Q: What chemical problem does a nanobody face on this FaeA/PapI family transcriptional regulator from Enterobacteriaceae?

A: The site mixes greasy and polar groups across helices, loops and a strand. A binder must cover the greasy ones without stranding polar atoms away from water. Every structure and binding effect here is calculated, with no experiment behind it.

Q: The target is: MNTSSLLPWPQPAHSYNSEQTRLNHKMMTILNVIVNADKDGVTTRHVSDQCDMSIYSARNWLMKLEEEGHIHHETVGTRKTLWFLNRD

The starting nanobody is: EVQLVESGGGVVQPGGSLRLSCVASRITVSETIMAWYRQTPGNQRDWLATIALDANTNYADSVKGRFTVSRDNAKNTVYLQMNSLRPEDTALYYCRDIVNKYWGQGTLVTVSS

This is the structural model for those sequences.
């Protein structure tokens, strides 16, 4: 039950003083790769290749980005993970 | 303290053009990922366009080819150029810092005869 459905025009969202710590350079670089993939998503391997890091490092950063609410993953088939930007 | 202030909304005839501006304070637009959304009463905010750190852009299918997002780092400003406007583009338009989850207050665009 979204409160915006009760108003003629929606109200702006309020800002949160403590909502986000500025992301480090590696996390921002990974986000940029994910943003550029748009609706297709990216594999962990694609991130590791594009950002020139080990697949283990990429996985750790991706999990941290997901924990902080910036991205989410979907599993395709048995073991293929695709990562997507949260737009909400 | 962070503010995103949209401007440039107004009333325009179908087929017309408008350019929206989003001036940011207390954040740097080139160091985050900025986007444009719109909303009509009773509906969720719809994503329209994103401009990434490297200035690459992505668009929702409904606006592809008609809308263009850009930014001017010297002015700390993001733009939305809207062409070939249609009545269904009538909405409140917001810019957003997607990384830090800040919203602007919105600027109203009305497309009608």
């Amino acid at each position: 039950m979204n409160t915006s459905s009760l108003l003629p025009w929606p109200q702006p969202a309020h800002s949160y003083n403590s909502e986000q710590t500025r992301l480090n350079h590696k996390m921002m670089t990974i986000l940029n790769v994910i943003v550029n993939a748009d609706k297709d998503g990216v594999t962990t391997r694609h991130v590791s290749d594009q950002c020139d890091m080990s697949i283990y490092s990429a996985r750790n950063w991706l999990m941290k980005l997901e924990e902080e609410g910036h991205i989410h993953h979907e599993t395709v088939g048995t073991r293929k993970t695709l990562w997507f930007l949260n737009r909400d | 303290e962070v503010q995103l202030v949209e401007s440039g909304g107004g009333v325009v005839q179908p087929g017309g053009s408008l350019r929206l501006s989003c001036v940011a304070s207390r954040i740097t637009v080139s160091e985050t990922i900025m986007a444009w959304y719109r909303q009509t009463p009773g509906n969720q905010r719809d994503w329209l366009a994103t401009i990434a750190l490297d200035a690459n852009t992505n668009y929702a299918d409904s606006v592809k080819g008609r809308f263009t997002v850009s930014r001017d780092n010297a002015k700390n400003t993001v733009y939305l150029q809207m062409n070939s406007l249609r009545p269904e583009d009538t909405a409140l338009y917001y810019c957003r810092d997607i990384v830090n989850k800040y919203w602007g207050q919105g600027t109203l665009v009305t497309v009608s005869s």

Numbering runs sequentially along each chain, with no antibody scheme. How do they meet?

A: The binder's CDR1 and CDR2 face the target helix spanning M28 to N36, CDR3 reaches target L23 and L85, and the framework meets loops near both ends of the target.

Q: What does I98L/K101L in the binder's CDR3 do?

A: Predicted binding is reduced. L98 only grazes target L85, where isoleucine packs. L101 settles against target H70, whereas lysine skims Q20, E68 and G69. Binder R96 also loses its hydrogen bond to the target's D88 backbone. Neither substitution can be blamed individually.

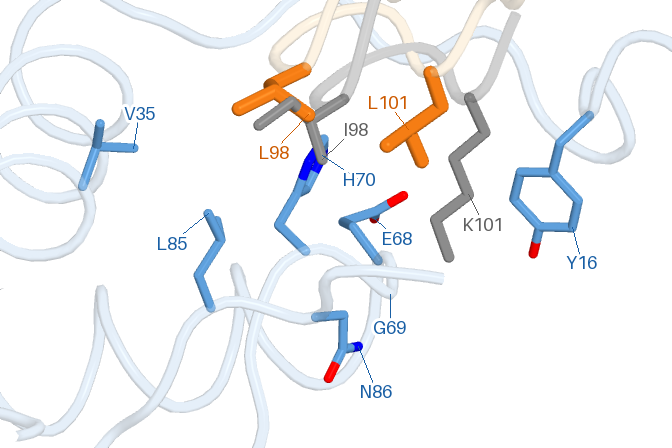
I98L/K101L near target E68, H70 and L85, with old side chains gray, new ones orange and target residues blue. Throughout, dashed lines are the polar contacts of just the one model drawn; the text goes by what most predictions agree on, which may be fewer bonds.

Q: And L53I, in CDR2?

A: It reduces predicted binding. Isoleucine keeps the contact with target M28 and the backbone hydrogen bond to N32, but stops packing against N32. Branching nearer the backbone probably fits this helix less well.

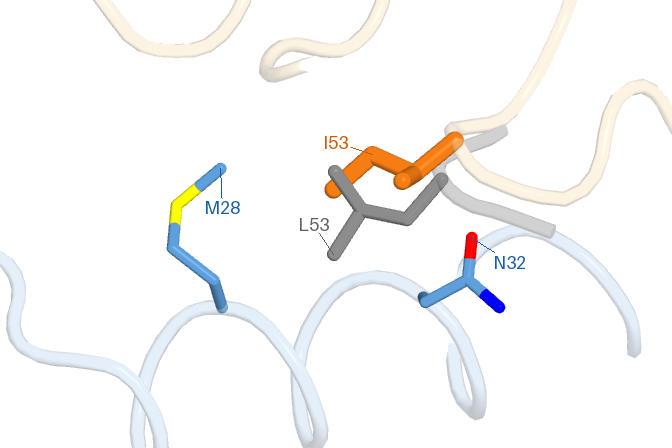
L53I beside target M28 and N32.

Q: How does K101R/Y102D in CDR3 fare?

A: Predicted binding is improved, and this candidate becomes the incumbent, the design that later substitutions build on. Where lysine only skims, R101 hydrogen-bonds to the target's E68 backbone and rests on G69. D102 gives up tyrosine's faint contacts with target S15 and Y16. Arginine's multiple donors suit backbone carbonyls, though its contribution is not isolated.

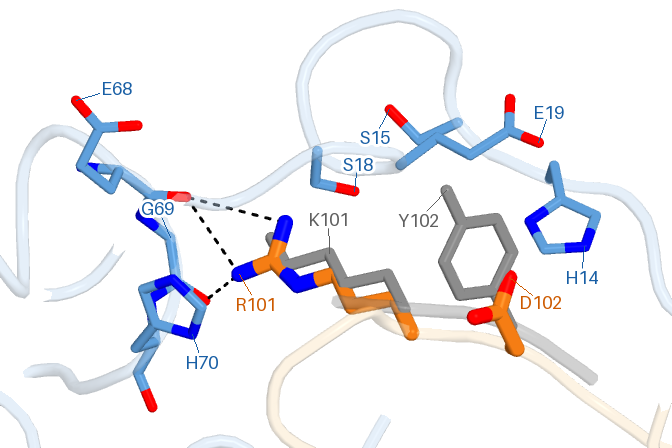
K101R/Y102D with target S15, E68 and G69.

Q: What about T32V/N56G, in CDR1 and CDR2?

A: Predicted binding is essentially unchanged, so the incumbent stays. Either residue at binder position 32 just brushes target M28, and G56 gives up asparagine's packing on target N36. Elsewhere, binder I33 gains helix contacts while binder Y37 and R96 lose contacts with target R87, which may balance out.

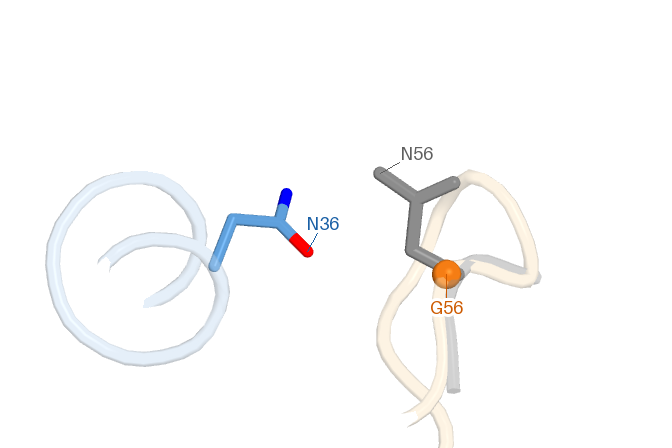
N56G beside target N36.

Q: What comes of I33F/V99I, in CDR1 and CDR3?

A: The pair improves predicted binding and is carried forward. F33 retains isoleucine's contacts with target L31 and V35 and adds M28 and N32. I99 keeps valine's hold on target L23 and M28 and adds H70. Larger hydrophobic side chains plausibly fill this surface better, but the credit cannot be divided.

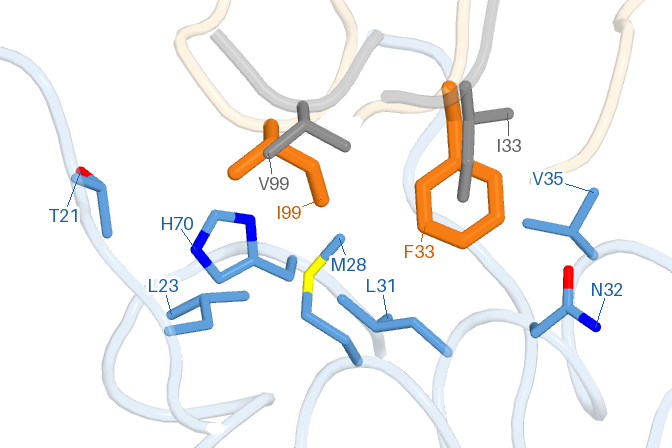
I33F/V99I among target L23, M28, L31, N32, V35 and H70.

Q: What happens with L53A?

A: Predicted binding is sharply reduced. Alanine hardly reaches target M28 and N32, the backbone hydrogen bond disappears, and the binder shifts. Binder D54 loses its bond to target N36 too, suggesting that leucine helps seat the whole loop.

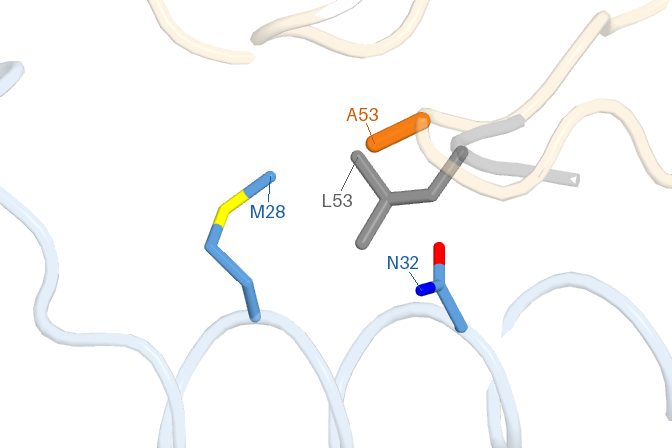
L53A facing target M28 and N32.

Q: And its neighbour, with D54G?

A: There is a large reduction in predicted binding. Aspartate hydrogen-bonds to target N36, while glycine makes no lasting contact. Binder N56 and N58 find new hydrogen bonds, but these apparently cannot compensate. Glycine may also loosen CDR2.

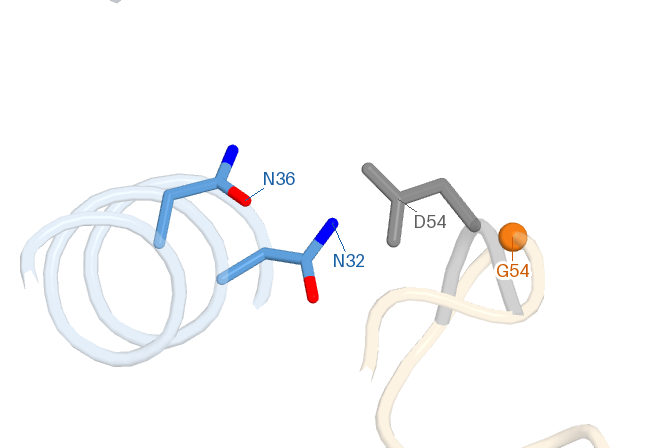
D54G near target N32 and N36.

Q: What does T28D/D102Y do, in CDR1 and CDR3?

A: It greatly reduces predicted binding. Binder position 28 has no stable target contact either way. Y102 packs against target Y16, where aspartate merely brushes S15, and binder N56 loses a hydrogen bond to target N36. These contacts do not readily explain so large a drop.

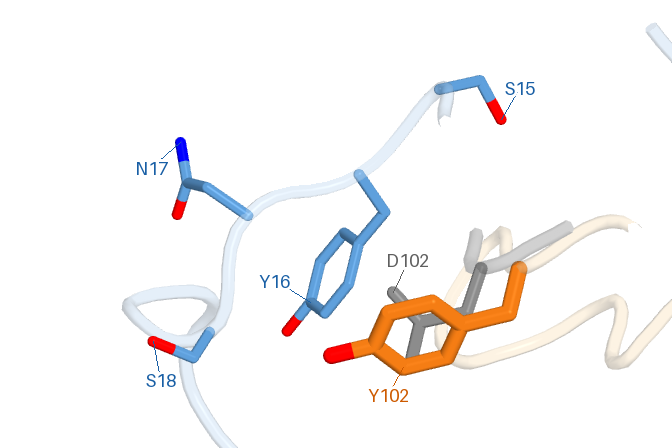
D102Y beside target S15, Y16, N17 and S18.

Q: How about A52N/I98L, in CDR2 and CDR3?

A: Predicted binding is reduced. Unlike the lightly touching alanine, N52 packs on target V35 and hydrogen-bonds to N36, while L98 eases off target L85. The binder shifts, and its D54 and N56 both lose their bonds to N36. The new asparagine may be displacing those partners.

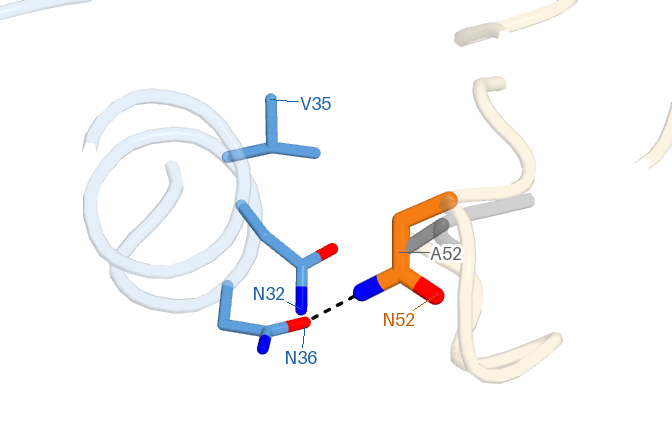
A52N with target N32, V35 and N36.

Q: And N58I/D102Y, in the same two loops?

A: This candidate also has reduced predicted binding. I58 packs on target V35 and D38 but cannot make asparagine's hydrogen bond to the V35 backbone. Y102 spreads over target Y16, N17 and S18. Both candidates restoring this tyrosine fall behind despite its added contact, though each carries another substitution.

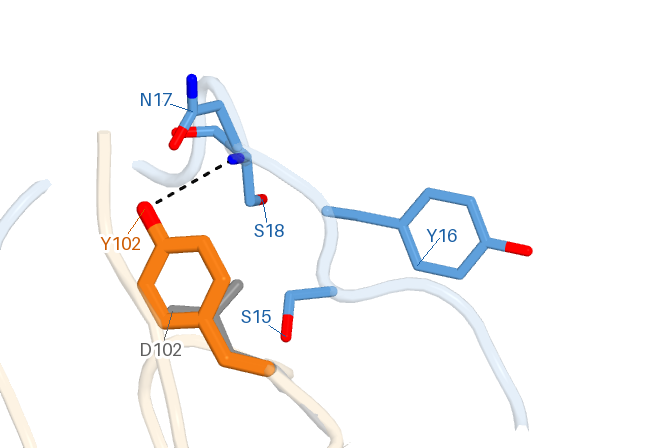
D102Y along target S15 through S18.

Q: What does I98L do alone?

A: Predicted binding is improved, making this the incumbent. Leucine only brushes target H70 and L85, whereas isoleucine packs on L85, so the contacts do not explain the gain. The earlier losses involving I98L may reflect its partner substitutions or the surrounding sequence.

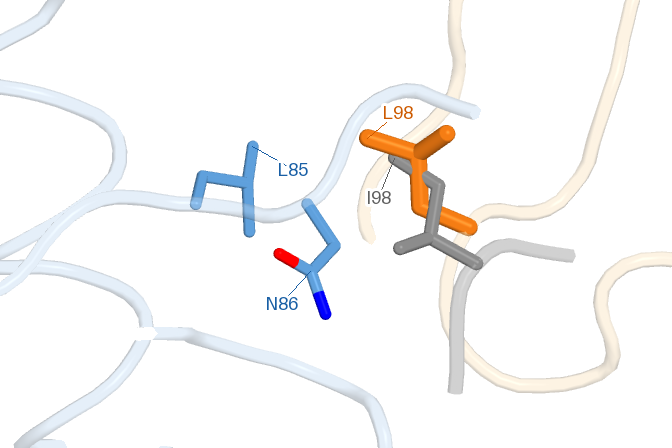
I98L near target L85 and N86.

Q: What about T50L in CDR2?

A: A reduction in predicted binding follows. Leucine presses on target V35, which threonine just touches, but the binder moves and framework Q39 and P41 lose their packing on target P8, W9 and P10. The extra bulk may lever that distant patch apart.

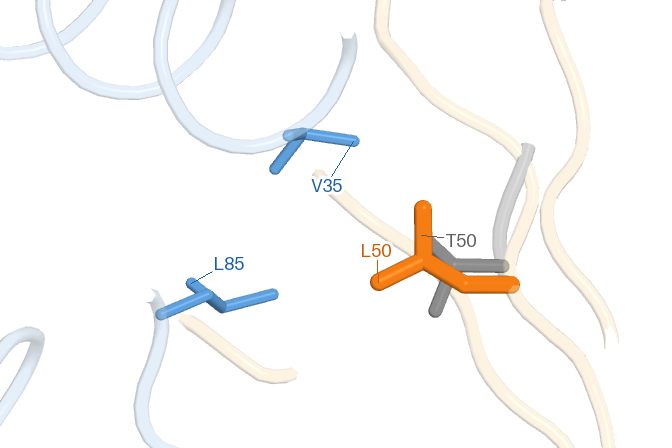
T50L with target V35 and L85.

Q: How does L53W/Y59K in CDR2 compare?

A: Predicted binding is reduced. Tryptophan preserves leucine's contacts and adds target H25 and T29, while K59 loses tyrosine's light touch on target D38. Framework P41 also leaves target P8. Wider coverage brings no net gain, though either substitution could be responsible.

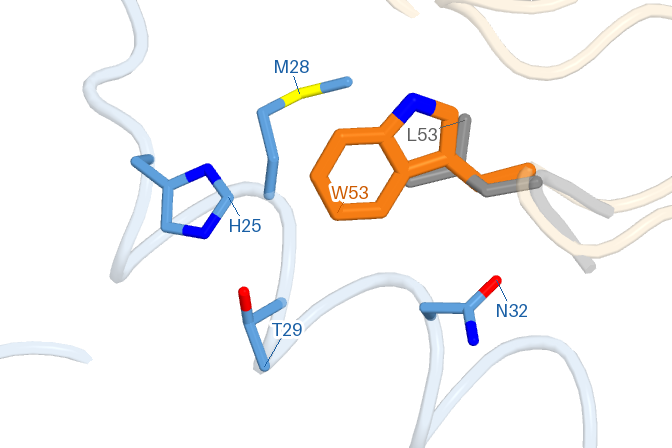
L53W with target H25, M28, T29 and N32, the old binder laid onto the new pose.

Q: And L53F?

A: It reduces predicted binding substantially. The ring still packs on target M28 and N32, but the backbone hydrogen bond to N32 is gone, and binder P41, R96 and I99 each lose a contact. Taken together, the variants suggest that this position depends on leucine's particular shape as well as its greasiness.

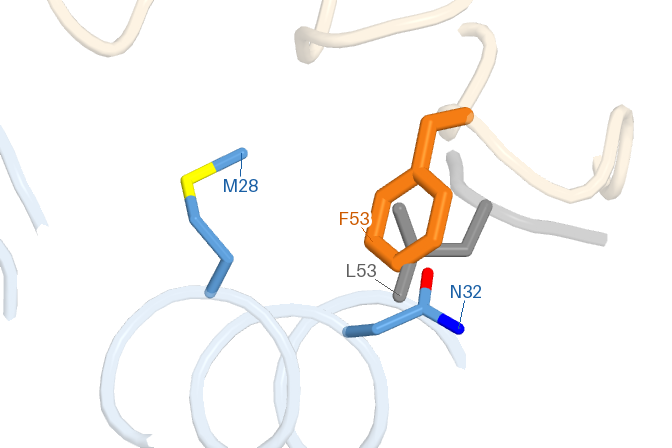
L53F against target M28 and N32.

Q: What does N58V change?

A: Predicted binding stays about level, and the incumbent remains. Valine keeps the packing on target D38 but loses the hydrogen bond to the V35 backbone. Binder K64 also no longer sits near the like-charged target K39, which may offset that loss.

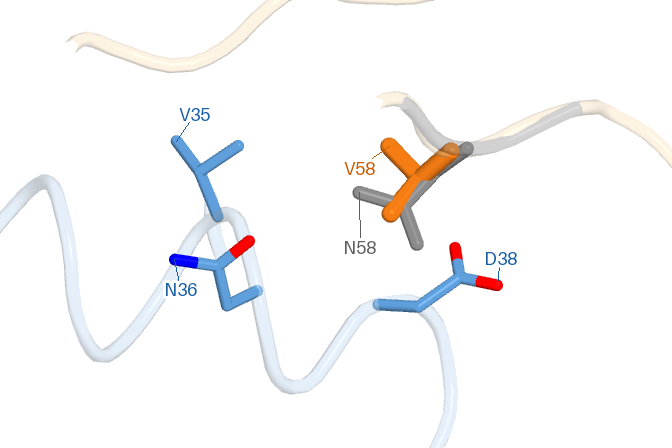
N58V near target V35, N36 and D38.

Q: And L98E/I99V in CDR3?

A: Predicted binding is greatly reduced, and no reliable complex emerges, so the new contacts are unknown. In the incumbent, L98 lies near target H70 and L85, and I99 packs on target L23, M28 and H70. A carboxylate may be costly in these largely greasy surroundings, but the shortening at 99 could also contribute.

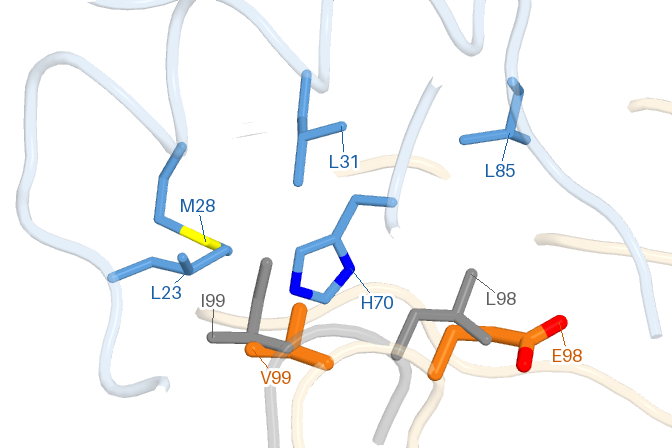
L98E/I99V with target L23, M28, L31, H70 and L85.

Q: Which design is best overall?

A: The one carrying I33F/I98L/V99I/K101R/Y102D. Its predicted binding is greatly improved over the start, and its interface is modelled with confidence.

Its sequence is: EVQLVESGGGVVQPGGSLRLSCVASRITVSETFMAWYRQTPGNQRDWLATIALDANTNYADSVKGRFTVSRDNAKNTVYLQMNSLRPEDTALYYCRDLINRDWGQGTLVTVSS

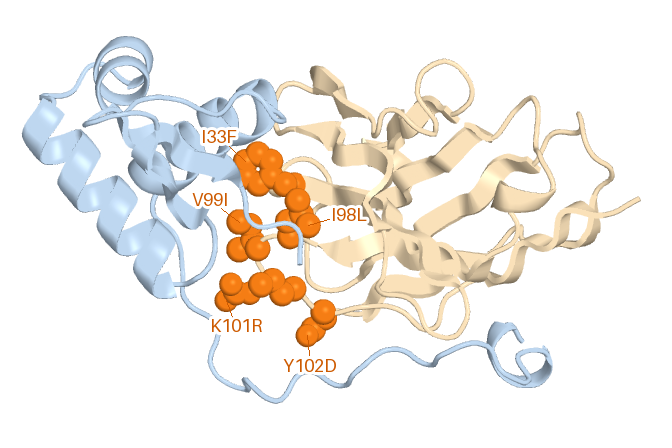
The final complex, with the target pale blue, the binder pale orange and side chains differing from the start as orange spheres.

Q: What does this target want from a binder?

A: The predictions favor hydrophobic cover over target L23, M28, L31 and V35, supplied by binder F33 and I99, with leucine at 53 and 98. They favor polar partners around that patch: binder D54 and N56 for target N36, and arginines at 96 and 101 for the target backbone at R87/D88 and E68/G69. Framework P41, T90 and L108 rest on target W9, while binder D61 forms a salt bridge with target K39. Binder position 58 tolerates valine.

The predictions disfavor replacing binder L53, stripping D54's side chain or enlarging T50. Asparagine at 52, glutamate at 98, leucine at 101 and tyrosine at 102 are also suspect, though judged only in pairs. Added contact at one position is often not worth disturbing the fit elsewhere.